Client: My target is the HIN-200 domain of human interferon-inducible protein AIM2: MVAQQESIREGFQKRCLPVMVLKAKKPFTFETQEGKQEMFHATVATEKEFFFVKVFNTLLKDKFIPKRIIIIARYYRHSGFLEVNSASRVLDAESDQKVNVPLNIIRKAGETPKINTLQTQPLGTIVNGLFVVQKVTEKKKNILFDLSDNTGKMEVLGVRNEDTMKCKEGDKVRLTFFTLSKNGEKLQLTSGVHSTIKVI

The starting design is a 63-residue minibinder: QSVADMDEEEKEFARLLVSLYMDRKRQLGGSLSAVQASPKSDDDEKELAKWLERAAVELDAMQ

In silico complex, binder last:
């Protein structure tokens, strides 16, 4: 009779979440109406799944060390990611705490999704990956990249800046925290204020 | 995918995977069950293990 309801629901989470850190990227600044703020992106995993994470307290970078087990409390579950902010608590796990993440989950957490797989995902899905640029179209407020892999094509609508303006056909772009959308029938990824793009 | 073709972020992630794989392999190697264990290992797990063995060699060669 008693249901198992241990899955993470959207919204504020009081319960502690033991995770292994898989990745923690370099902090960066972003603009808000209140000025510049800073954050970093991370990836963590439980024994059952991985999570992309936005961390809005860069003092926590020293806790987010790959391979380390940490305990996250007072965080928000959003569609597709966890939010760790100034109200959150992050602790080193006790030496006997284990989070035995299956290696296949870890591999999937770092894998660039195939474009044809993205065509079957819900709009709003968070997309991270490294993609080959086939065409660059400069626009007034943004820049459009046409990307392809051996399974399909998609568009990326990104921010015009010195780095993205240097991008040429054949380069690769590393996208982090882009959002899956559509422009008519065409698959598109769009940037938000917390997205990053790096030309490789 | 060869490790040589990866960017630095991909290489760092591969190092994490290799590190965890080798830790777990070492722990199992200290147990007789590791020798006898996998009559039915998932094909994906076997393939990943083979790739990780090769990646470990490639990463070590790069320093």
């Amino acid at each position: 009779m008693v249901a198992q309801q241990e899955s993470i629901r959207e919204g504020f989470q009081k319960r502690c979440l033991p995770v292994m850190v898989l990745k923690a990227k370099k902090p960066f600044t972003f603009e808000t109406q209140e000025g510049k703020q800073e954050m970093f992106h991370a990836t963590v995993a439980t024994e059952k799944e991985f999570f992309f994470v936005k961390v809005f307290n860069t003092l926590l970078k020293d806790k987010f060390i790959p391979k380390r087990i940490i305990i996250i409390a007072r965080y928000y579950r959003h569609s597709g990611f966890l939010e760790v902010n100034s109200a959150s608590r992050v602790l080193d796990a006790e030496s006997d705490q284990k989070v035995n993440v299956p290696l296949n989950i870890i591999r999937k957490a770092g894998e660039t999704p195939k474009i044809n797989t993205l065509q079957t995902q819900p709009l709003g899905t968070i997309v991270n990956g490294l993609f080959v640029v086939q065409k660059v179209t400069e626009k007034k407020k943004n820049i459009l990249f046409d990307l392809s892999d051996n399974t399909g094509k998609m568009e990326v609508l990104g921010v015009r800046n010195e780095d993205t303006m240097k991008c040429k056909e054949g380069d690769k772009v590393r996208l982090t925290f882009f959002t899956l959308s559509k422009n008519g029938e065409k698959l598109q990824l769009t940037s938000g204020v917390h997205s990053t793009i790096k030309v490789i | 995918q060869s490790v040589a073709d990866m960017d630095e972020e991909e290489k760092e992630f591969a190092r994490l995977l290799v590190s965890l794989y080798m830790d777990r392999k070492r722990q199992l190697g200290g147990s007789l069950s590791a020798v006898q264990a996998s009559p039915k290992s998932d094909d994906d797990e076997k393939e990943l293990a083979k790739w990780l063995e090769r990646a470990a060699v490639e990463l070590d060669a790069m320093q």

How does it sit?

Consultant: Mostly along its first helix. Binder F13, L16, L17, L20 and Y21 cover a patch including target M20, L22, L103 and I106. Binder D7 pairs with target R174, E9 with target K23, K25 and R174, and D23 with target K67. From the third helix, L48 meets target L103 and N104. All structures and outcomes here are computational estimates, not measurements. Each candidate makes replacements in the template, the best binder so far.

Client: With F13→Y, L20→I, R24→V and A34→S, is binding tightened or loosened?

Consultant: Neither, by the predictions. Y13 adds a hydrogen bond to the target's I106 backbone, while V24 gives up one to its V101 backbone. These may offset each other.

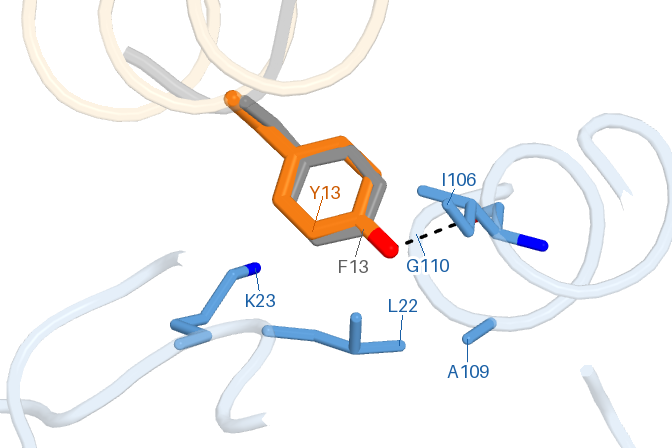
F13→Y beside target L22, I106 and G110, with the old side chain gray, the new orange and target residues blue. These views use one predicted model apiece and draw its polar contacts as dashes; the text goes by what most predictions agree on, which may be fewer bonds.

Client: Would you keep or drop the candidate with D5→Q, E9→Q, S19→D and R24→F?

Consultant: Either way; modelled binding doesn't shift, so the template stays. Neutral Q9 loses its salt bridges, but binder D19 and E12 now pair with target K67 and K23 respectively, perhaps compensating.

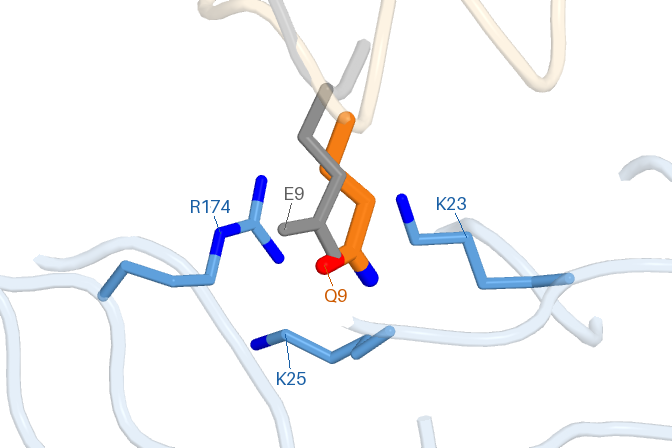
E9→Q with target K23, K25 and R174.

Client: Is binding better after F13→Y, L16→F, L20→V and R26→A, or not?

Consultant: Better, the predictions say, and this becomes the template. Y13 bonds to the target's I106 backbone, the larger F16 additionally reaches target P66 and I106, and V20 trades target M20 for L103 and I106. Position 26 has no lasting contact. Fuller packing may explain the gain, but no replacement is isolated.

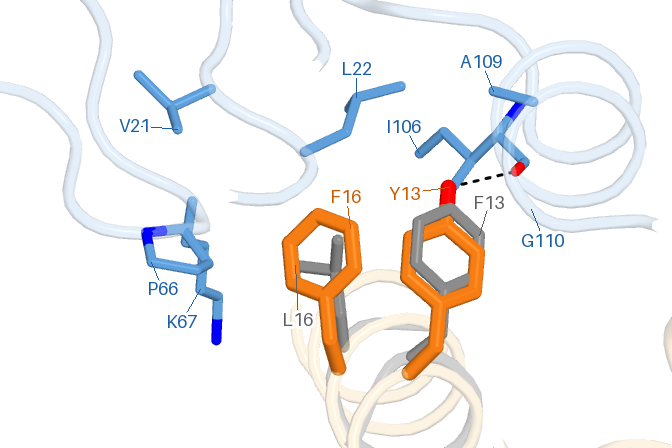
F13→Y and L16→F with target L22, P66, K67 and I106.

Client: Are E9→D, E10→I, L17→V and L52→W expected to increase affinity?

Consultant: No; a large decrease is expected. Shorter D9 keeps target R174 but loses K23 and K25. V17 only grazes the target, where leucine lay against its L103, I106 and R107. Lost reach plausibly outweighs I10's packing against target L130.

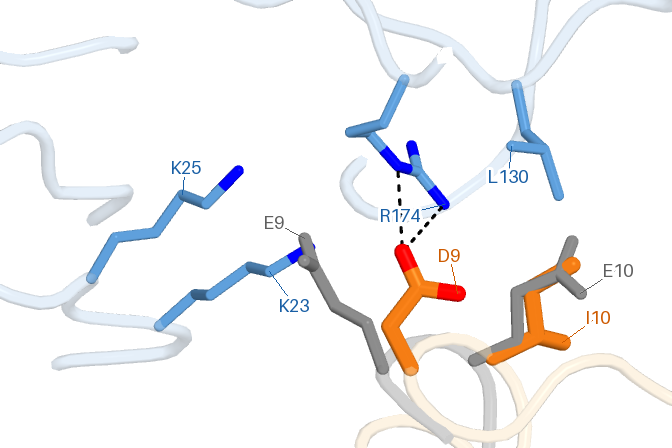
E9→D and E10→I with target K23, K25, L130 and R174.

Client: Is combining L17→M, R24→V, L28→E and M62→E an upgrade?

Consultant: More of a predicted sidegrade. M17 leaves target L103 but holds I106 and R107, so another long hydrophobic chain apparently serves. V24 drops the backbone bond, and the other two lie off the interface.

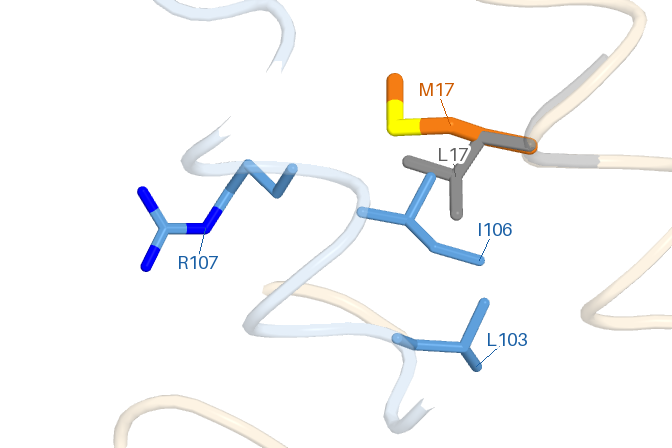
L17→M with target L103, I106 and R107.

Client: Do D23→E, Q27→E, V35→S and K46→Q tighten or loosen binding?

Consultant: Seemingly neither, as modelled. E23 preserves the charge and the salt bridge to target K67; the others make no stable contact.

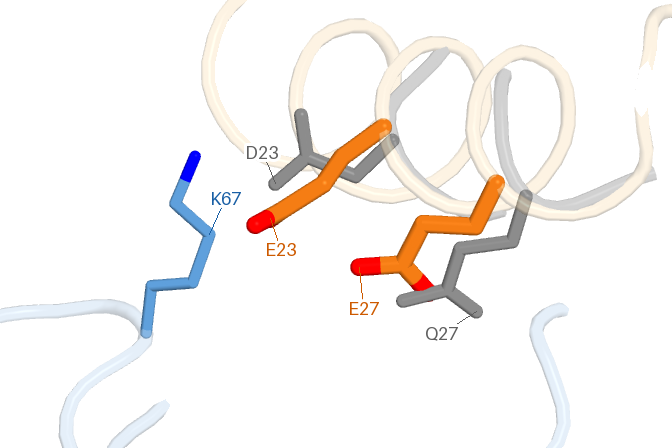
D23→E and Q27→E with target K67.

Client: Keep or drop V20→I with R24→F?

Consultant: Either way; predicted binding holds level. I20's extra carbon adds contact with target M20, while F24 loses arginine's hydrogen bond and merely brushes target L103.

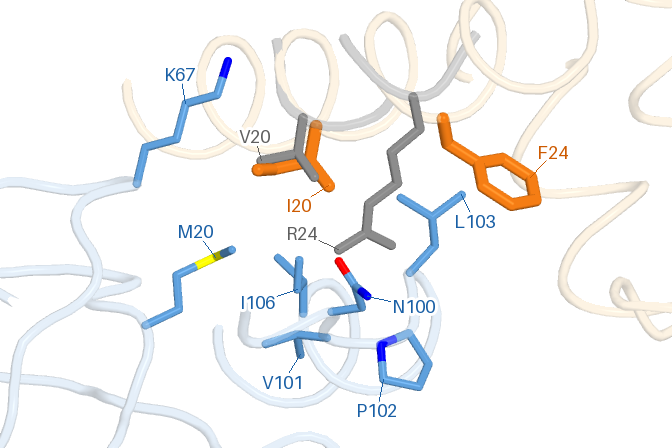
V20→I and R24→F with target M20, K67, V101 and L103.

Client: Is binding better after D5→W, Y21→E, R24→Y and L48→Q?

Consultant: No, it's predicted to be far worse. Binder positions 17, 20 and 48 all lose target L103, and charged E21 replaces a ring against it. Stripping that hydrophobic cover probably costs more than W5 gains at target K172 and I200, or Y24 at target N100 and L103.

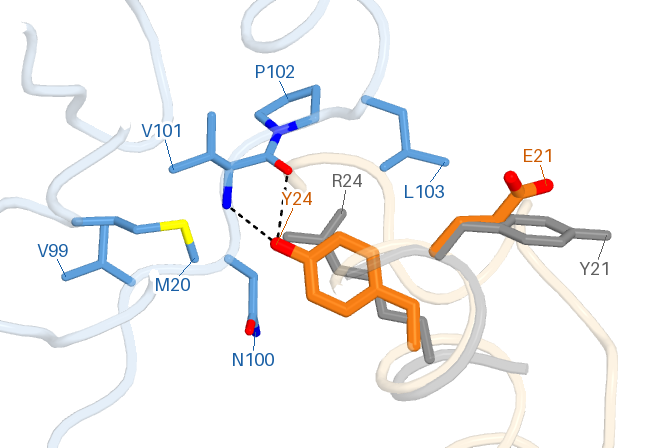
R24→Y and Y21→E with target N100, V101 and L103.

Client: Should L17→M with D60→E increase affinity?

Consultant: No change is expected. M17 again keeps target I106 and R107 without L103. Binder V20 slips off target I106, and position 60 stays outside the interface.

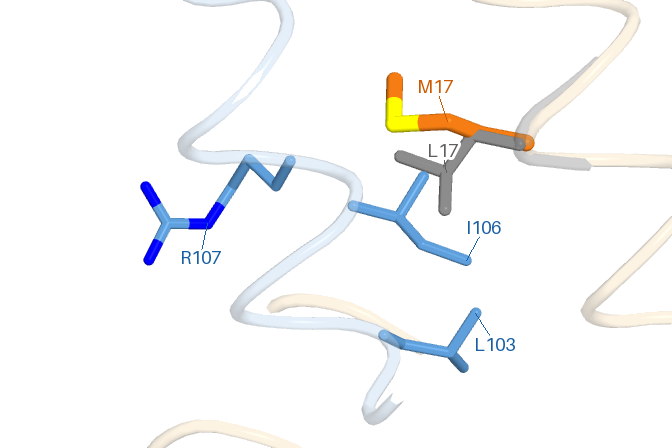
L17→M beside target L103, I106 and R107.

Client: Are F16→L, L32→G, V35→S and K50→A an upgrade?

Consultant: A sidegrade, as computed. L16 loses target I106 but retains L22, P66 and K67, suggesting the ring is dispensable. The other positions don't engage the target.

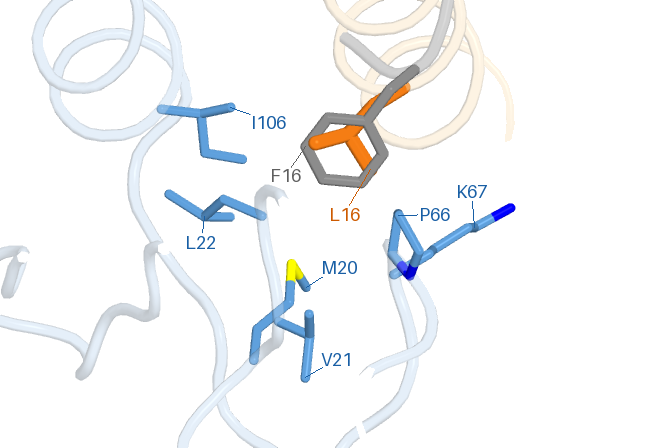
F16→L with target L22, P66, K67 and I106.

Client: With F16→P, R24→V, D42→T and D43→E, is binding tightened or loosened?

Consultant: Greatly loosened, by the look of the prediction. No reliable bound arrangement emerges, so contacts can't be compared. Proline is the likeliest cause: it removes F16's broad packing and lacks the backbone hydrogen a helix needs.

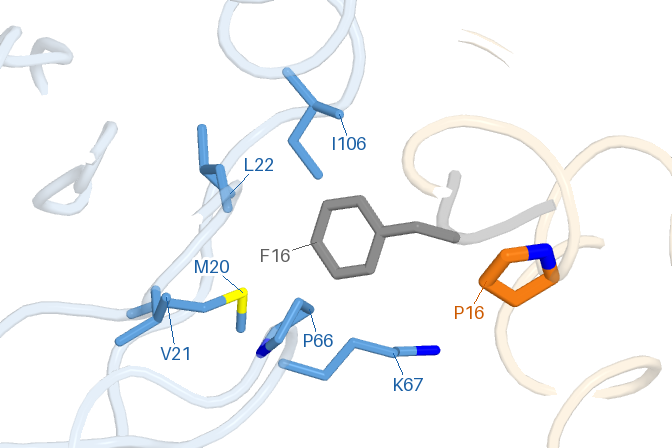
F16→P with target L22, P66, K67 and I106.

Client: Would you keep A14→L, F16→L, D23→E and Q27→E?

Consultant: It makes little difference to computed binding. L16 gives up target P66 and I106 but still covers L22 and K67, and E23 maintains the salt bridge. Binder L14 and E27 find no steady partner.

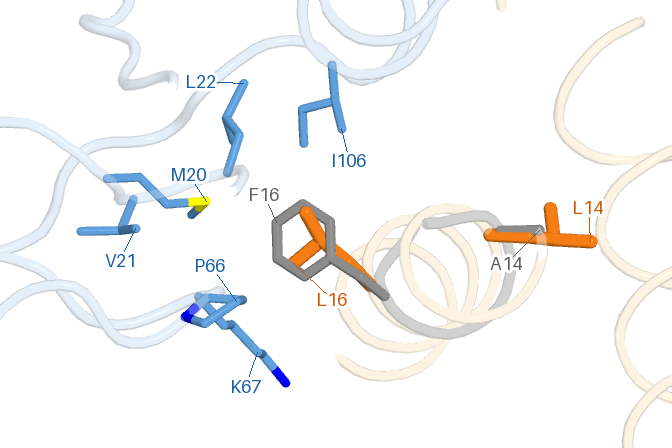
F16→L and A14→L with target L22, P66 and K67.

Client: Is binding better after Y13→L and R24→I?

Consultant: Not better; unchanged in the prediction. L13 loses the hydrogen bond and retains only target G110. I24 gains target L103 and binder E12 pairs with target K23, which might compensate.

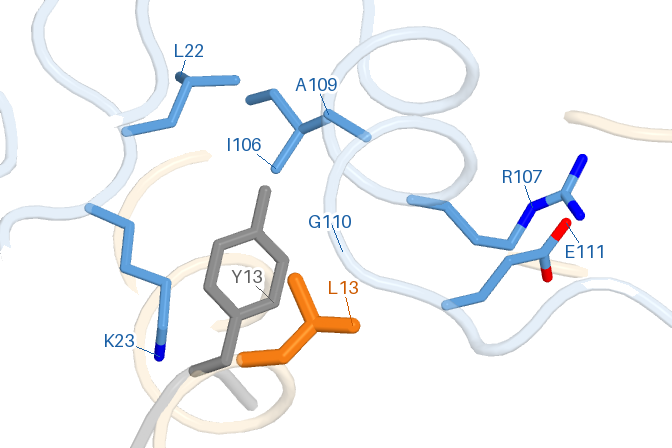
Y13→L with target L22, K23, I106 and G110.

Client: Are L17→M, R24→V, S33→A and D42→T expected to raise affinity?

Consultant: Yes, a slight increase is expected, making this the template. M17 and V24 shed contacts as before, T42 grazes target N104, and binder E45 replaces L48 against that residue. The first two replacements appeared together earlier without benefit, so the others may contribute, though the contacts don't settle it.

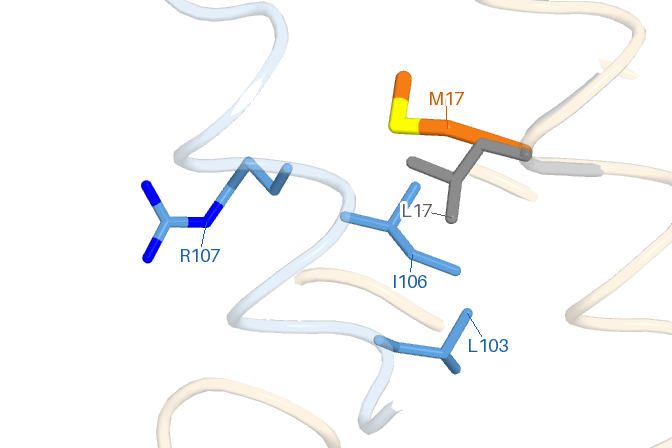
L17→M near target L103, I106 and R107.

Client: Is the candidate with R15→K, D23→E, V24→Y and D60→E an upgrade?

Consultant: No, a modelled sidegrade. E23 still pairs with target K67. Unlike valine, Y24 lies against target N100, V101 and L103 and bonds to the backbone there, yet the extra contact brings no evident gain.

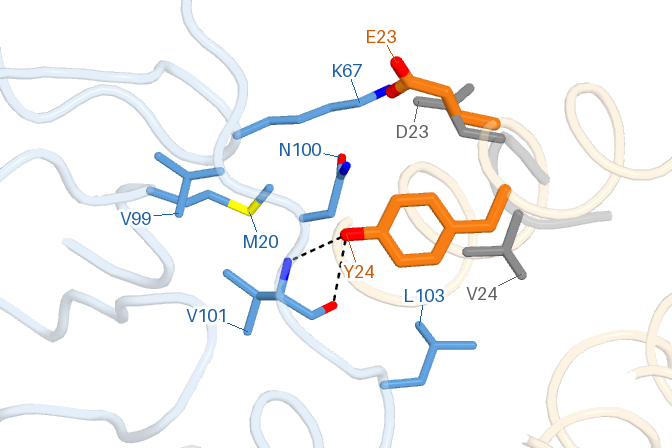
V24→Y and D23→E with target K67, N100, V101 and L103.

Client: Do D5→E, F16→V, V20→I and L48→W tighten or loosen binding?

Consultant: They loosen it, according to the prediction. Small V16 keeps only target P66 from the ring's broad footprint, and both I20 and W48 lose target L103. Isoleucine at 20 is tolerated elsewhere, so suspicion falls on V16 and W48.

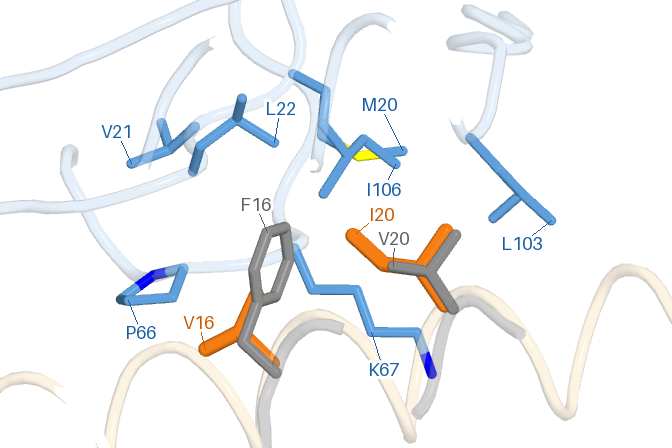
F16→V and V20→I with target M20, L22, P66 and L103.

Client: Would you keep or drop Q27→K with S41→L?

Consultant: Keep it; predicted binding improves. K27 only skims target N100, and L41, like the serine, has no stable contact. Binder E45, however, gains hydrogen bonds to the target backbone at L103 and N104, so the benefit may be indirect.

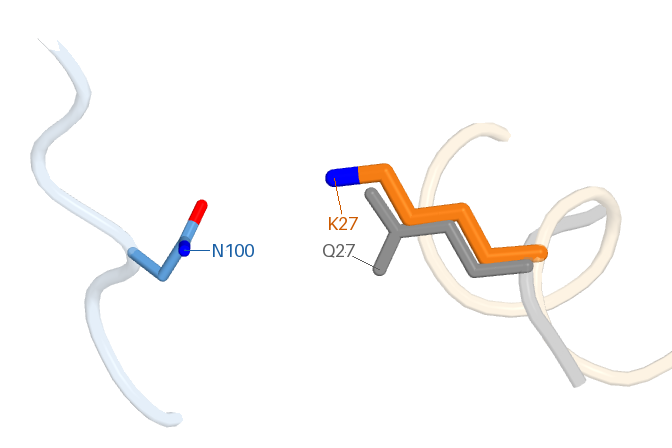
Q27→K with target N100.

Client: Which design ranks best overall?

Consultant: That last candidate, predicted to bind far better than the start: QSVADMDEEEKEYARFMVSVYMDVKAKLGGSLAAVQASPKLTDDEKELAKWLERAAVELDAMQ

It carries F13→Y, L16→F, L17→M, L20→V, R24→V, R26→A, Q27→K, S33→A, S41→L and D42→T, and its interface is confidently modelled.

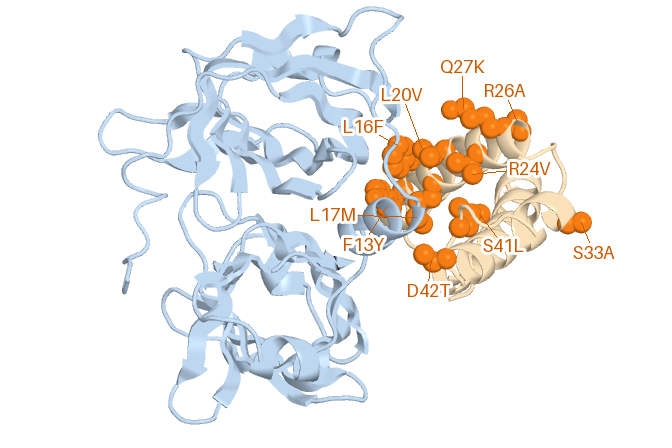
The final complex, target pale blue and binder pale orange, with side chains that differ from the start as orange spheres.

Client: What does this target want from a binder?

Consultant: The predictions favor a hydrophobic helix face over target M20, L22, L103 and I106. On the binder, that means tyrosine at 13, though leucine can be tolerated; phenylalanine or leucine at 16; leucine or methionine at 17; valine or isoleucine at 20; and Y21 and L48 covering target L103.

They also favor acids around that patch: D7 and E9 facing the target's K23, K25 and R174 cluster, either acid at 23 for target K67, and E45 for the target backbone at L103 and N104. Binder position 24 is permissive.

The poorer candidates all combine replacements, so blame is inferred, but they argue against proline in the first helix, valine at 16 or 17, a shorter acid at 9, charge at 21, and glutamine or tryptophan at 48.